Interviewer: A phenylalanine on one of the target's helices lies against two side chains from a nanobody's CDR2 loop. The target is an Hpt domain protein from Comamonadaceae.

Target sequence: MSQTPQPIYLSIERAMEFIGDANGVLSLLKTLQQTLSDDLPRLQELLDKGEVYAANRILHQLKGFTPVFCVDSLVELVVQVEGMSKHAEASELRTAYAQLSPQLEALRQEVLDHLSRHSAA

Starting nanobody: ELQLVESGGGLVQAGGSLTVSCAASGFTSDFILTGWSRQAPGKERELVAAIIPFLPPVYADTVKGRFTISRDNAKNTLYLQMNSLKPEDTAMYYCAKYRYGRGKRYAYWGQGTQVTVSG

Structure prediction before any mutation:
Amino acid sequence: MSQTPQPIYLSIERAMEFIGDANGVLSLLKTLQQTLSDDLPRLQELLDKGEVYAANRILHQLKGFTPVFCVDSLVELVVQVEGMSKHAEASELRTAYAQLSPQLEALRQEVLDHLSRHSAA
Amino acid sequence: ELQLVESGGGLVQAGGSLTVSCAASGFTSDFILTGWSRQAPGKERELVAAIIPFLPPVYADTVKGRFTISRDNAKNTLYLQMNSLKPEDTAMYYCAKYRYGRGKRYAYWGQGTQVTVSG
Repeated sequence: MSQTPQPIYLSIERAMEFIGDANGVLSLLKTLQQTLSDDLPRLQELLDKGEVYAANRILHQLKGFTPVFCVDSLVELVVQVEGMSKHAEASELRTAYAQLSPQLEALRQEVLDHLSRHSAA
Repeated sequence: ELQLVESGGGLVQAGGSLTVSCAASGFTSDFILTGWSRQAPGKERELVAAIIPFLPPVYADTVKGRFTISRDNAKNTLYLQMNSLKPEDTAMYYCAKYRYGRGKRYAYWGQGTQVTVSG
């Protein structure tokens, strides 16, 4: 199959509702792509080391921007895991993050795919 | 109800500087994005600069190095410092704030402040 899958987690429609400008959305997605590429491996490393406070800082960042770009189900899970990270022990947080991580990785890929398709419109 | 009021626009010579402000009033909650957009006559509105919590500010390529977004949390005021202004920066400048809570998304826009760059 050569076709790109439809995004599951990324919502350009929602970004357009807030931003109102296609070029503005692309500019913000470039920042989102860089942030996810930098921070998702770091978040996993911090959780593996039991660094709950530092992991919370990255989760709090994700909570800050995912409502602009993402479907509600992903946003709600980010909010839930970020909330847990304020009080949970490392093992509990790692378990909860295991449910979130595949969705964030899929989001990262969807953003990359979108940007690559809109480089020559 | 969150209300946004822009001010500080005006007429300025090319190469000059101007600061526009956006005061927020009314009930406020944590924002997830706040920023400035502009619209010139006959053109689509475009993002100029945005603050995303815990990230570096984001700027349109056309204003990088010339414009600086900042905020004063004590005054609930967002600023855009515009240096080295060009005639193509002439536009109505709008501030915006986005928040999310309990499954709802809210986007708030001010009425705008006009910036006109001559010469």

Designer: Every structure and binding outcome here comes from computation, with no measurements behind it. Numbering runs sequentially along each chain, without an antibody scheme, and mutations are always in the binder. Each mutant is built on, and compared with, the best design so far, called the parent.

Interviewer: Take L to D at position 33, F to M at 54 and R to P at 105. The leucine touches target F18 and V68, the phenylalanine H60 and Q61, and the arginine R14 and D72. Does the mutant gain or lose affinity?

Designer: It loses a great deal of predicted affinity, and no reliable complex emerges. Burying a charge or kinking CDR3 with proline could be responsible, but the effects can't be separated.

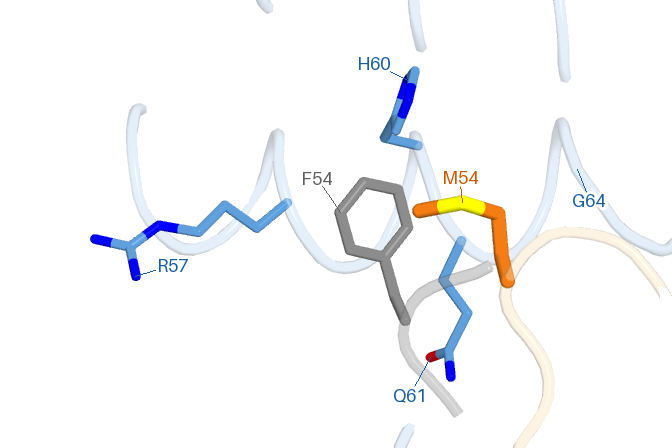
F to M at position 54 near target H60 and Q61, with the old side chain gray, the new one orange and target residues blue. Only one of the repeated predictions is pictured each time, with dashes for its possible hydrogen bonds; some don't hold up in repeat predictions, and the text doesn't count them.

Interviewer: Now Y to F at position 98 and R to A at 105. The tyrosine hydrogen-bonds to the backbone of target P67, and the arginine forms a salt bridge with D72. True or false: this mutant binds less tightly.

Designer: False; predicted binding is roughly equal, so the parent stays. Both new side chains rest on target F18. Extra hydrophobic contact elsewhere, with target I19 and L28, may offset the lost polar bonds.

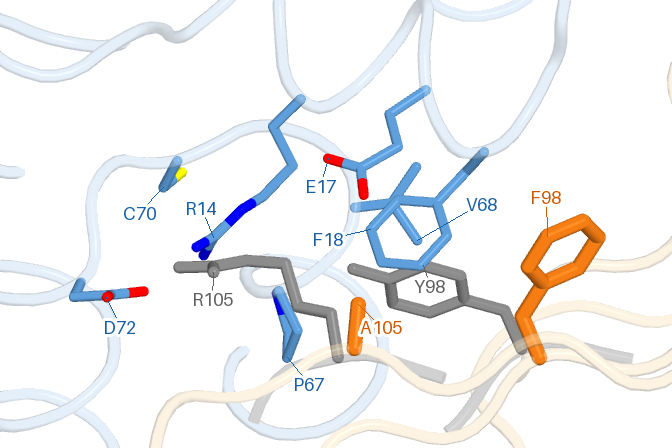
Y to F at position 98 and R to A at 105, near target F18, P67 and D72.

Interviewer: Say we put in I to L at position 52, K to T at 97 and Y to I at 100. The isoleucine meets target F65, the lysine nothing steadily, and the tyrosine P67 and V75. Gain, loss or no real change?

Designer: A predicted loss. Binder L52 meets target L28 instead of F65, binder T97 grazes F18, and binder I100 keeps only P67. Giving up those F65 and V75 contacts may be the cost.

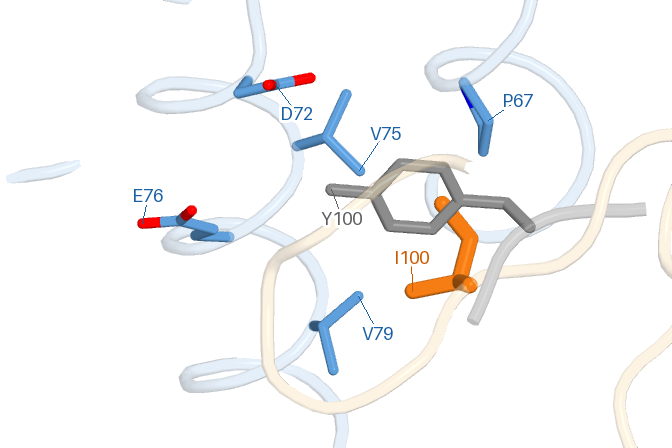
Y to I at position 100, near target P67, D72 and V75.

Interviewer: Verdict on L to I at position 33, which touches target F18 and V68, with R to Q at 105, which pairs with target D72?

Designer: Detrimental, as modelled. Binder I33 keeps both partners, while Q105 only brushes target R14, E17 and F18. Alanine also gave up the salt bridge without a net penalty, so the contacts don't fully explain this.

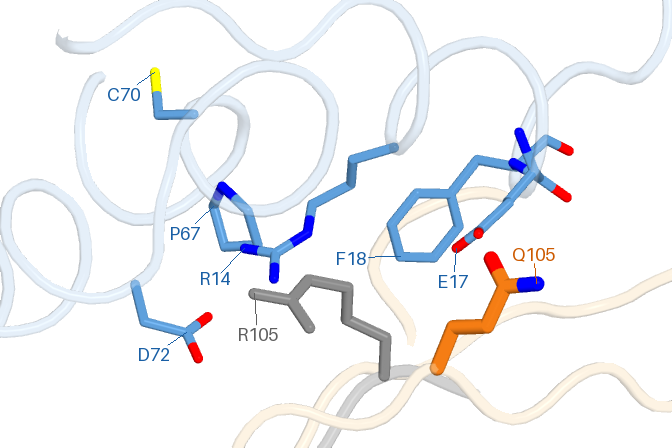
R to Q at position 105, near target R14, E17, F18 and D72.

Interviewer: Classify Y to F at position 100, where the ring lies against target P67 and V75: enhancing, neutral or detrimental?

Designer: Neutral for predicted affinity, and it isn't kept. Phenylalanine covers the same residues, suggesting that the hydroxyl adds little in this parent.

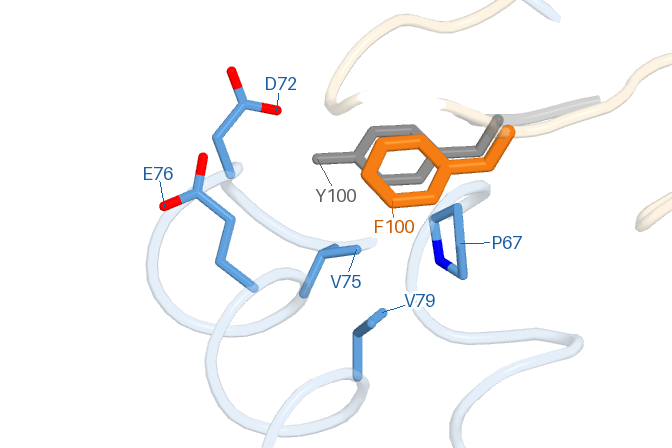
Y to F at position 100, near target P67 and V75.

Interviewer: Next, F to G at position 54 and G to R at 103. The phenylalanine leans on target H60 and Q61, and the glycine skims D72. Is affinity gained or lost?

Designer: Gained, by a large predicted margin, and this becomes the parent. Binder R103 forms salt bridges with target D72 and E76. Binder G54 makes only light contact, but its neighbors reach further, I52 to target L28 and F69, and L55 to target L32. Removing the ring may let CDR2 settle into that hydrophobic patch, though neither mutation is tested alone.

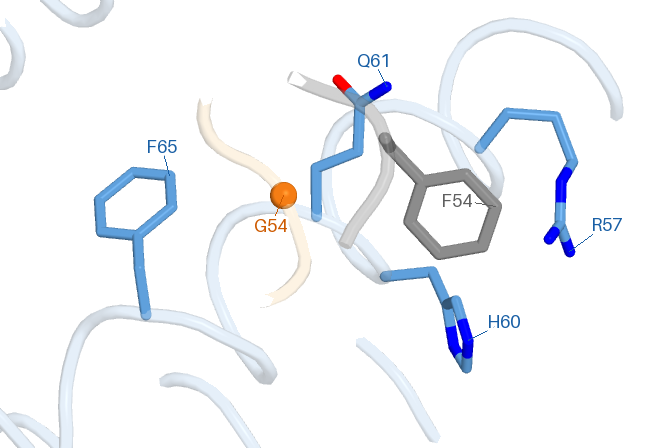
F to G at position 54, near target H60, Q61 and F65.

Interviewer: Consider L to M at position 33, P to S at 53 and V to S at 58. The leucine now grazes target I19 and V68, the proline meets G64 and the F65 backbone, and the valine covers S27, L28 and T31. True or false: binding weakens.

Designer: False; it is predicted to tighten, and all three carry forward. Binder M33 sits against target I19, S53 preserves the proline's contacts, and S58 hydrogen-bonds to target T31 while retaining L28. Methionine's reach and the new hydrogen bond are both plausible contributors.

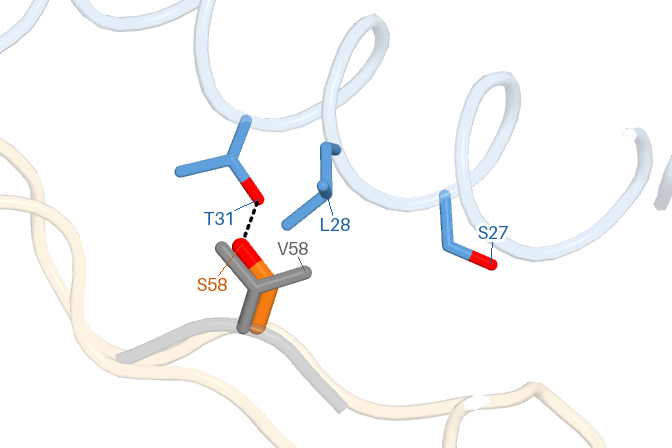
V to S at position 58, near target S27, L28 and T31.

Interviewer: Suppose we make I to H at position 32 and R to W at 99. The isoleucine nestles among target F18, P67 and V68, while the arginine just reaches F18. Gain, loss or no real change?

Designer: A loss, by prediction. Neither new residue holds a steady contact. The more polar histidine probably suits that nonpolar patch less well than isoleucine does.

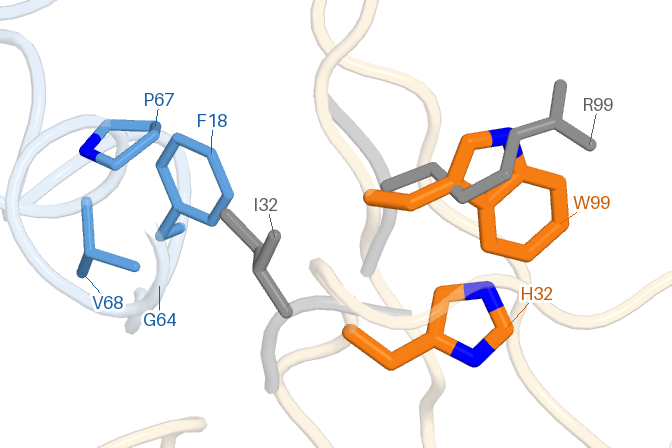
I to H at position 32 and R to W at 99, near target F18, P67 and V68.

Interviewer: Your verdict on I to F at position 52 with Y to R at 106? The isoleucine touches target L28, F65, V68 and F69, and the tyrosine brushes F18.

Designer: Strongly detrimental to predicted binding. Binder R106 still brushes target F18, but F52 misses target F69, and binder S53 loses its backbone hydrogen bond to F65. The larger ring may wedge CDR2 away from the helix.

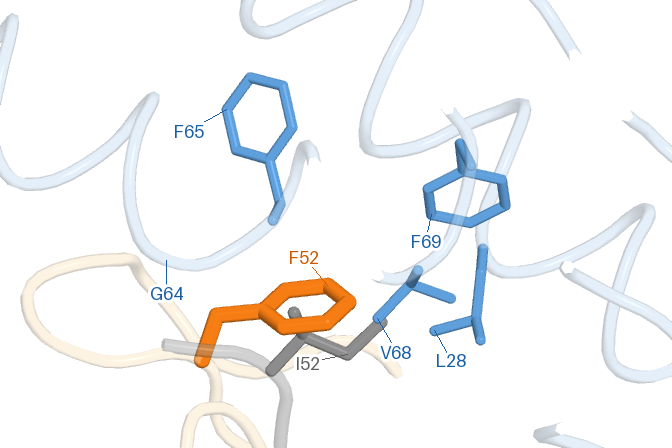
I to F at position 52, near target L28, F65, V68 and F69.

Interviewer: How would you classify I to R at position 52 alone, starting from those same hydrophobic contacts?

Designer: Detrimental, with a large predicted drop. Arginine touches target T31 and F65 but abandons L28, V68 and F69. A long, charged side chain seems poorly matched to this nonpolar space.

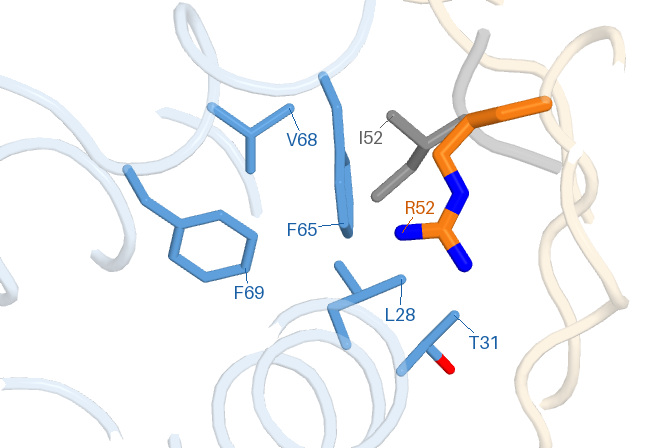
I to R at position 52, near target L28, T31, F65 and F69.

Interviewer: Try G to Q at position 54, L to K at 55 and S to Q at 58. The glycine skims target T35, Q61 and F65, the leucine contacts T31, L32, T35, F65 and F69, and the serine bonds to T31. Does affinity rise or fall?

Designer: Computed affinity falls sharply. Binder Q54 meets target Q61, and Q58 keeps the bond to target T31. Binder K55 gains a salt bridge to target D39 but loses T31, L32 and F69, and binder S53's backbone bond goes too. The charge pair apparently can't repay the lost fit.

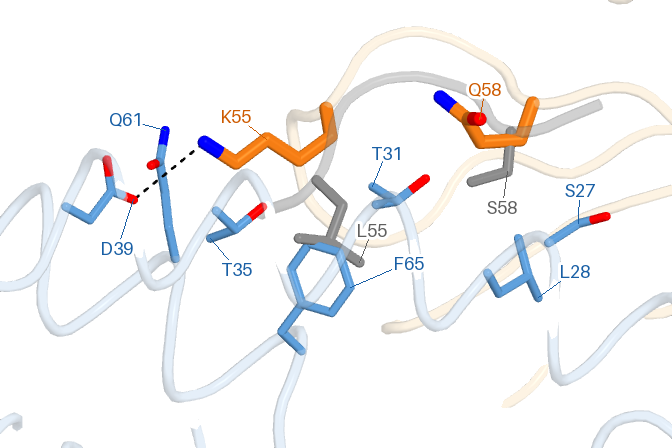
L to K at position 55 and S to Q at 58, near target T31, T35, D39 and F65.

Interviewer: Now I to P at position 52, in its hydrophobic patch, and Y to M at 98, which in this parent touches target F18 and bonds to its backbone. True or false: this binds less tightly.

Designer: False; modelled binding is about equal, and the parent stands. Binder P52 touches only target L28, and M98 stays on target F18 without the hydrogen bond. Position 52 seems to tolerate a compact residue even with less contact.

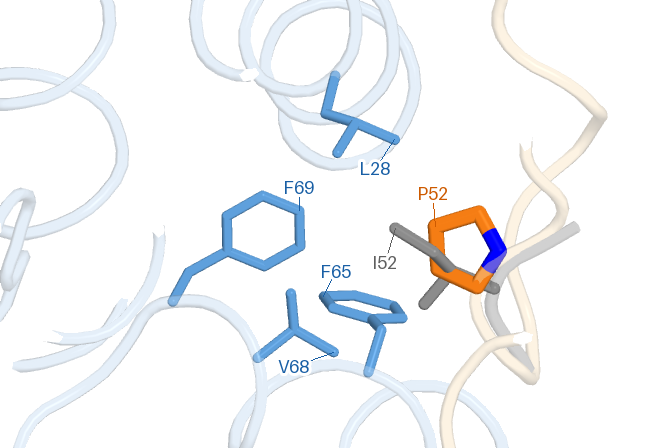
I to P at position 52, near target L28, F65, V68 and F69.

Interviewer: Say we introduce I to V at position 32, Y to H at 98 and R to G at 103. The isoleucine touches target F18, P67 and V68, the tyrosine F18, and the arginine D72 and E76. Gain, loss or no real change?

Designer: No real change is predicted, so none is kept. Binder V32 retains target F18 and V68, H98 mimics the tyrosine, and G103 has no steady contact. The salt bridges look dispensable here, hinting that binder G54 mattered more in the earlier gain.

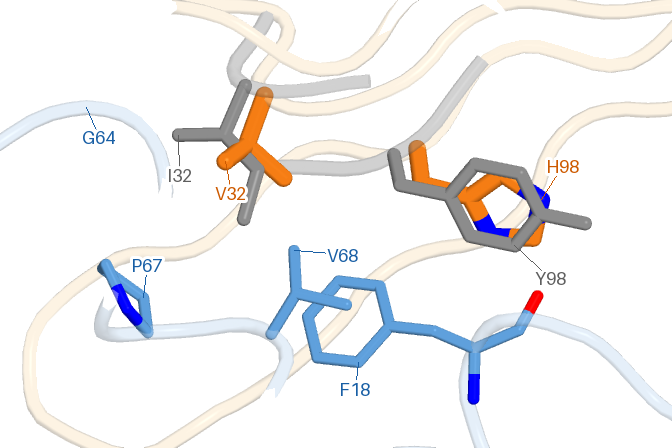
I to V at position 32 and Y to H at 98, near target F18, P67 and V68.

Interviewer: Verdict on I to V at position 52, where isoleucine meets target L28, F65, V68 and F69?

Designer: Beneficial for predicted binding, making it the new parent. Valine touches only target F65, while binder M33 now reaches target L28. Trimming one carbon may ease crowding and let neighbors fit better.

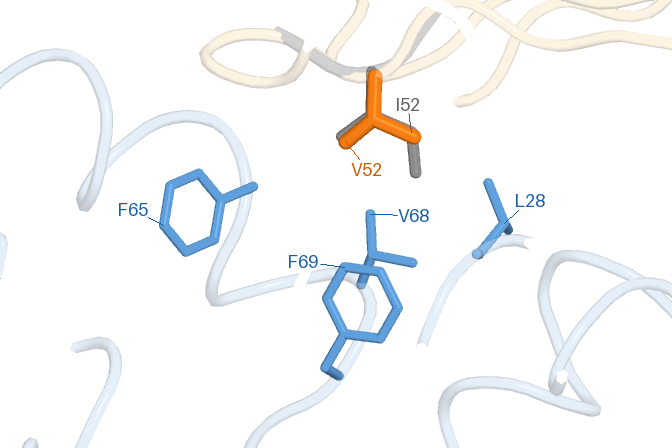
I to V at position 52, near target L28, F65, V68 and F69.

Interviewer: Classify S to G at position 53 with R to W at 105. The serine meets target G64 and F65. The arginine touches target R14 and F18, pairs with D72, and bonds to the P67 and C70 backbones.

Designer: Heavily detrimental, as computed. Binder G53 keeps its backbone bond but loses target G64. Tryptophan lies against target R14, F18, P67 and V68 with none of arginine's polar bonds. Its bulk, or a floppier CDR2, could explain the drop.

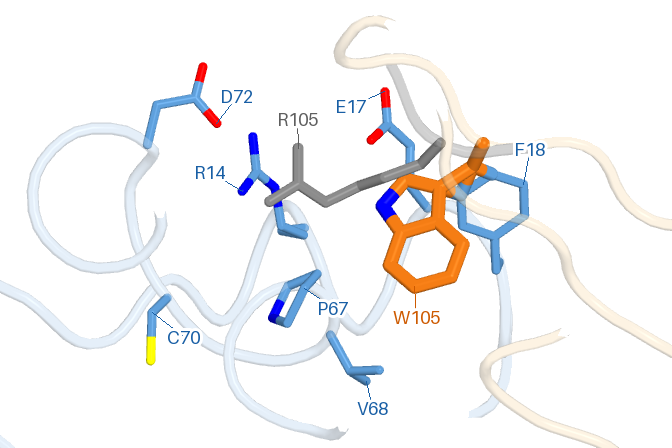
R to W at position 105, near target R14, F18, P67 and D72.

Interviewer: What about S to N at position 53, beside target G64 and F65, and S to I at 58, which bonds to target T31? Is affinity gained or lost?

Designer: Lost, in the prediction. Binder N53 keeps the serine's contacts. I58 covers target S27, L28 and T31 without a hydrogen bond, and binder L55 slips off target T31 and L32. A small polar residue probably fits position 58 better.

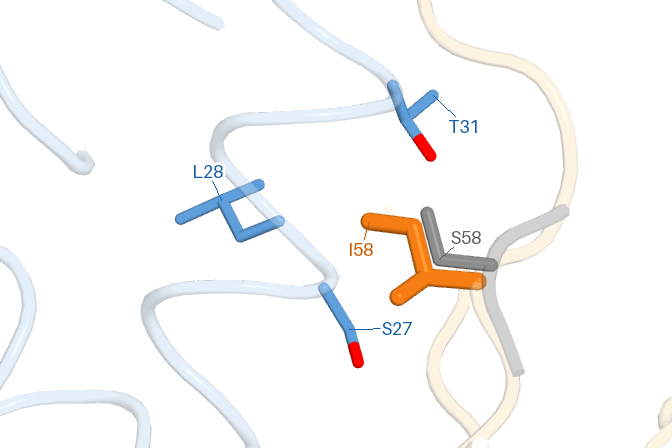
S to I at position 58, near target S27, L28 and T31.

Interviewer: Take L to F at position 55, where leucine sits among target T31, L32, T35, F65 and F69. True or false: binding weakens.

Designer: True, it is predicted to be far weaker. The ring keeps all but target F69, yet binder S53 loses target G64 and its bond to F65. Extra bulk likely displaces the loop.

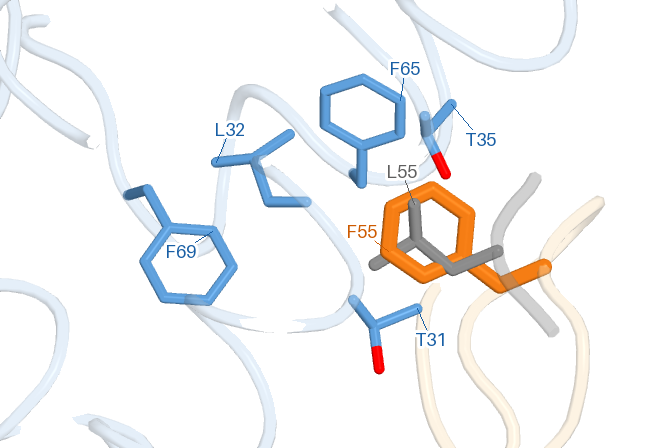
L to F at position 55, near target T31, L32, T35, F65 and F69.

Interviewer: Suppose we combine V to Y at position 52, Y to I at 98 and R to K at 103. The valine touches target F65, the tyrosine F18, and the arginine D72 and E76. Gain, loss or no real change?

Designer: A large predicted loss, with no trustworthy binding arrangement to inspect. Crowding by tyrosine would fit the other large residues tried at 52, but its effect isn't isolated.

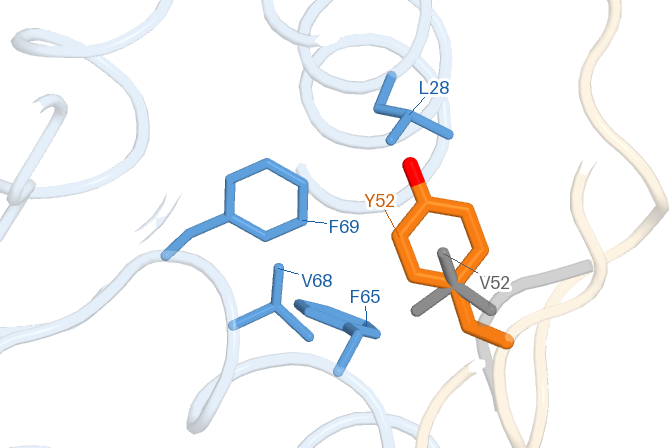
V to Y at position 52, near target L28, F65, V68 and F69.

Interviewer: Which design comes out best overall?

Designer: The one carrying M33, V52, S53, G54, S58 and R103, which has a confidently modelled interface and is predicted to bind far better than the start.

Its sequence: ELQLVESGGGLVQAGGSLTVSCAASGFTSDFIMTGWSRQAPGKERELVAAIVSGLPPSYADTVKGRFTISRDNAKNTLYLQMNSLKPEDTAMYYCAKYRYGRRKRYAYWGQGTQVTVSG

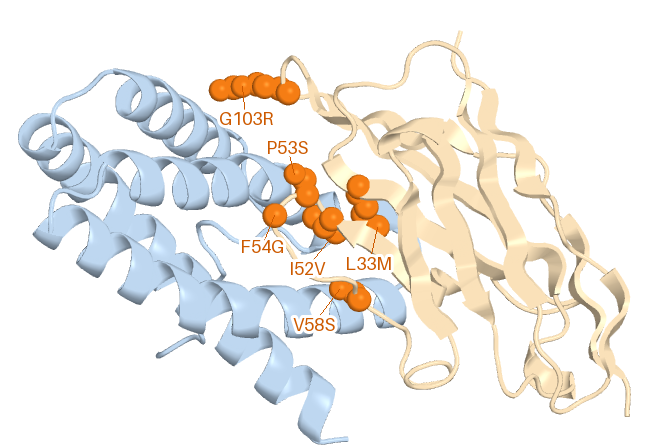
The final complex, with the target pale blue, the binder pale orange and side chains that differ from the start as orange spheres.

Interviewer: So what does this target want from a binder?

Designer: The predictions favor a compact CDR2 fitted closely around target F65. That means valine at binder position 52, a backbone hydrogen bond from 53, glycine at 54, leucine at 55 reaching target L32 and F69, and serine at 58 bonding to target T31. In CDR1, they favor nonpolar residues at 32 and 33 against target F18, I19 and V68.

CDR3 appears more forgiving. Binder Y98 covers target F18 and Y100 covers target P67 and V75, though neither hydroxyl looks essential. Binder R103 and R105 meet the acidic patch at target D72, yet each is absent from a mutant that holds level.

The clearest things to avoid are arginine at 52 and phenylalanine at 55. Combined mutants also caution against aromatic rings at 52, charge at 33 or 55, histidine at 32, and proline or tryptophan at 105. Above all, the predictions favor leaving CDR2 room to keep its backbone bond to target F65.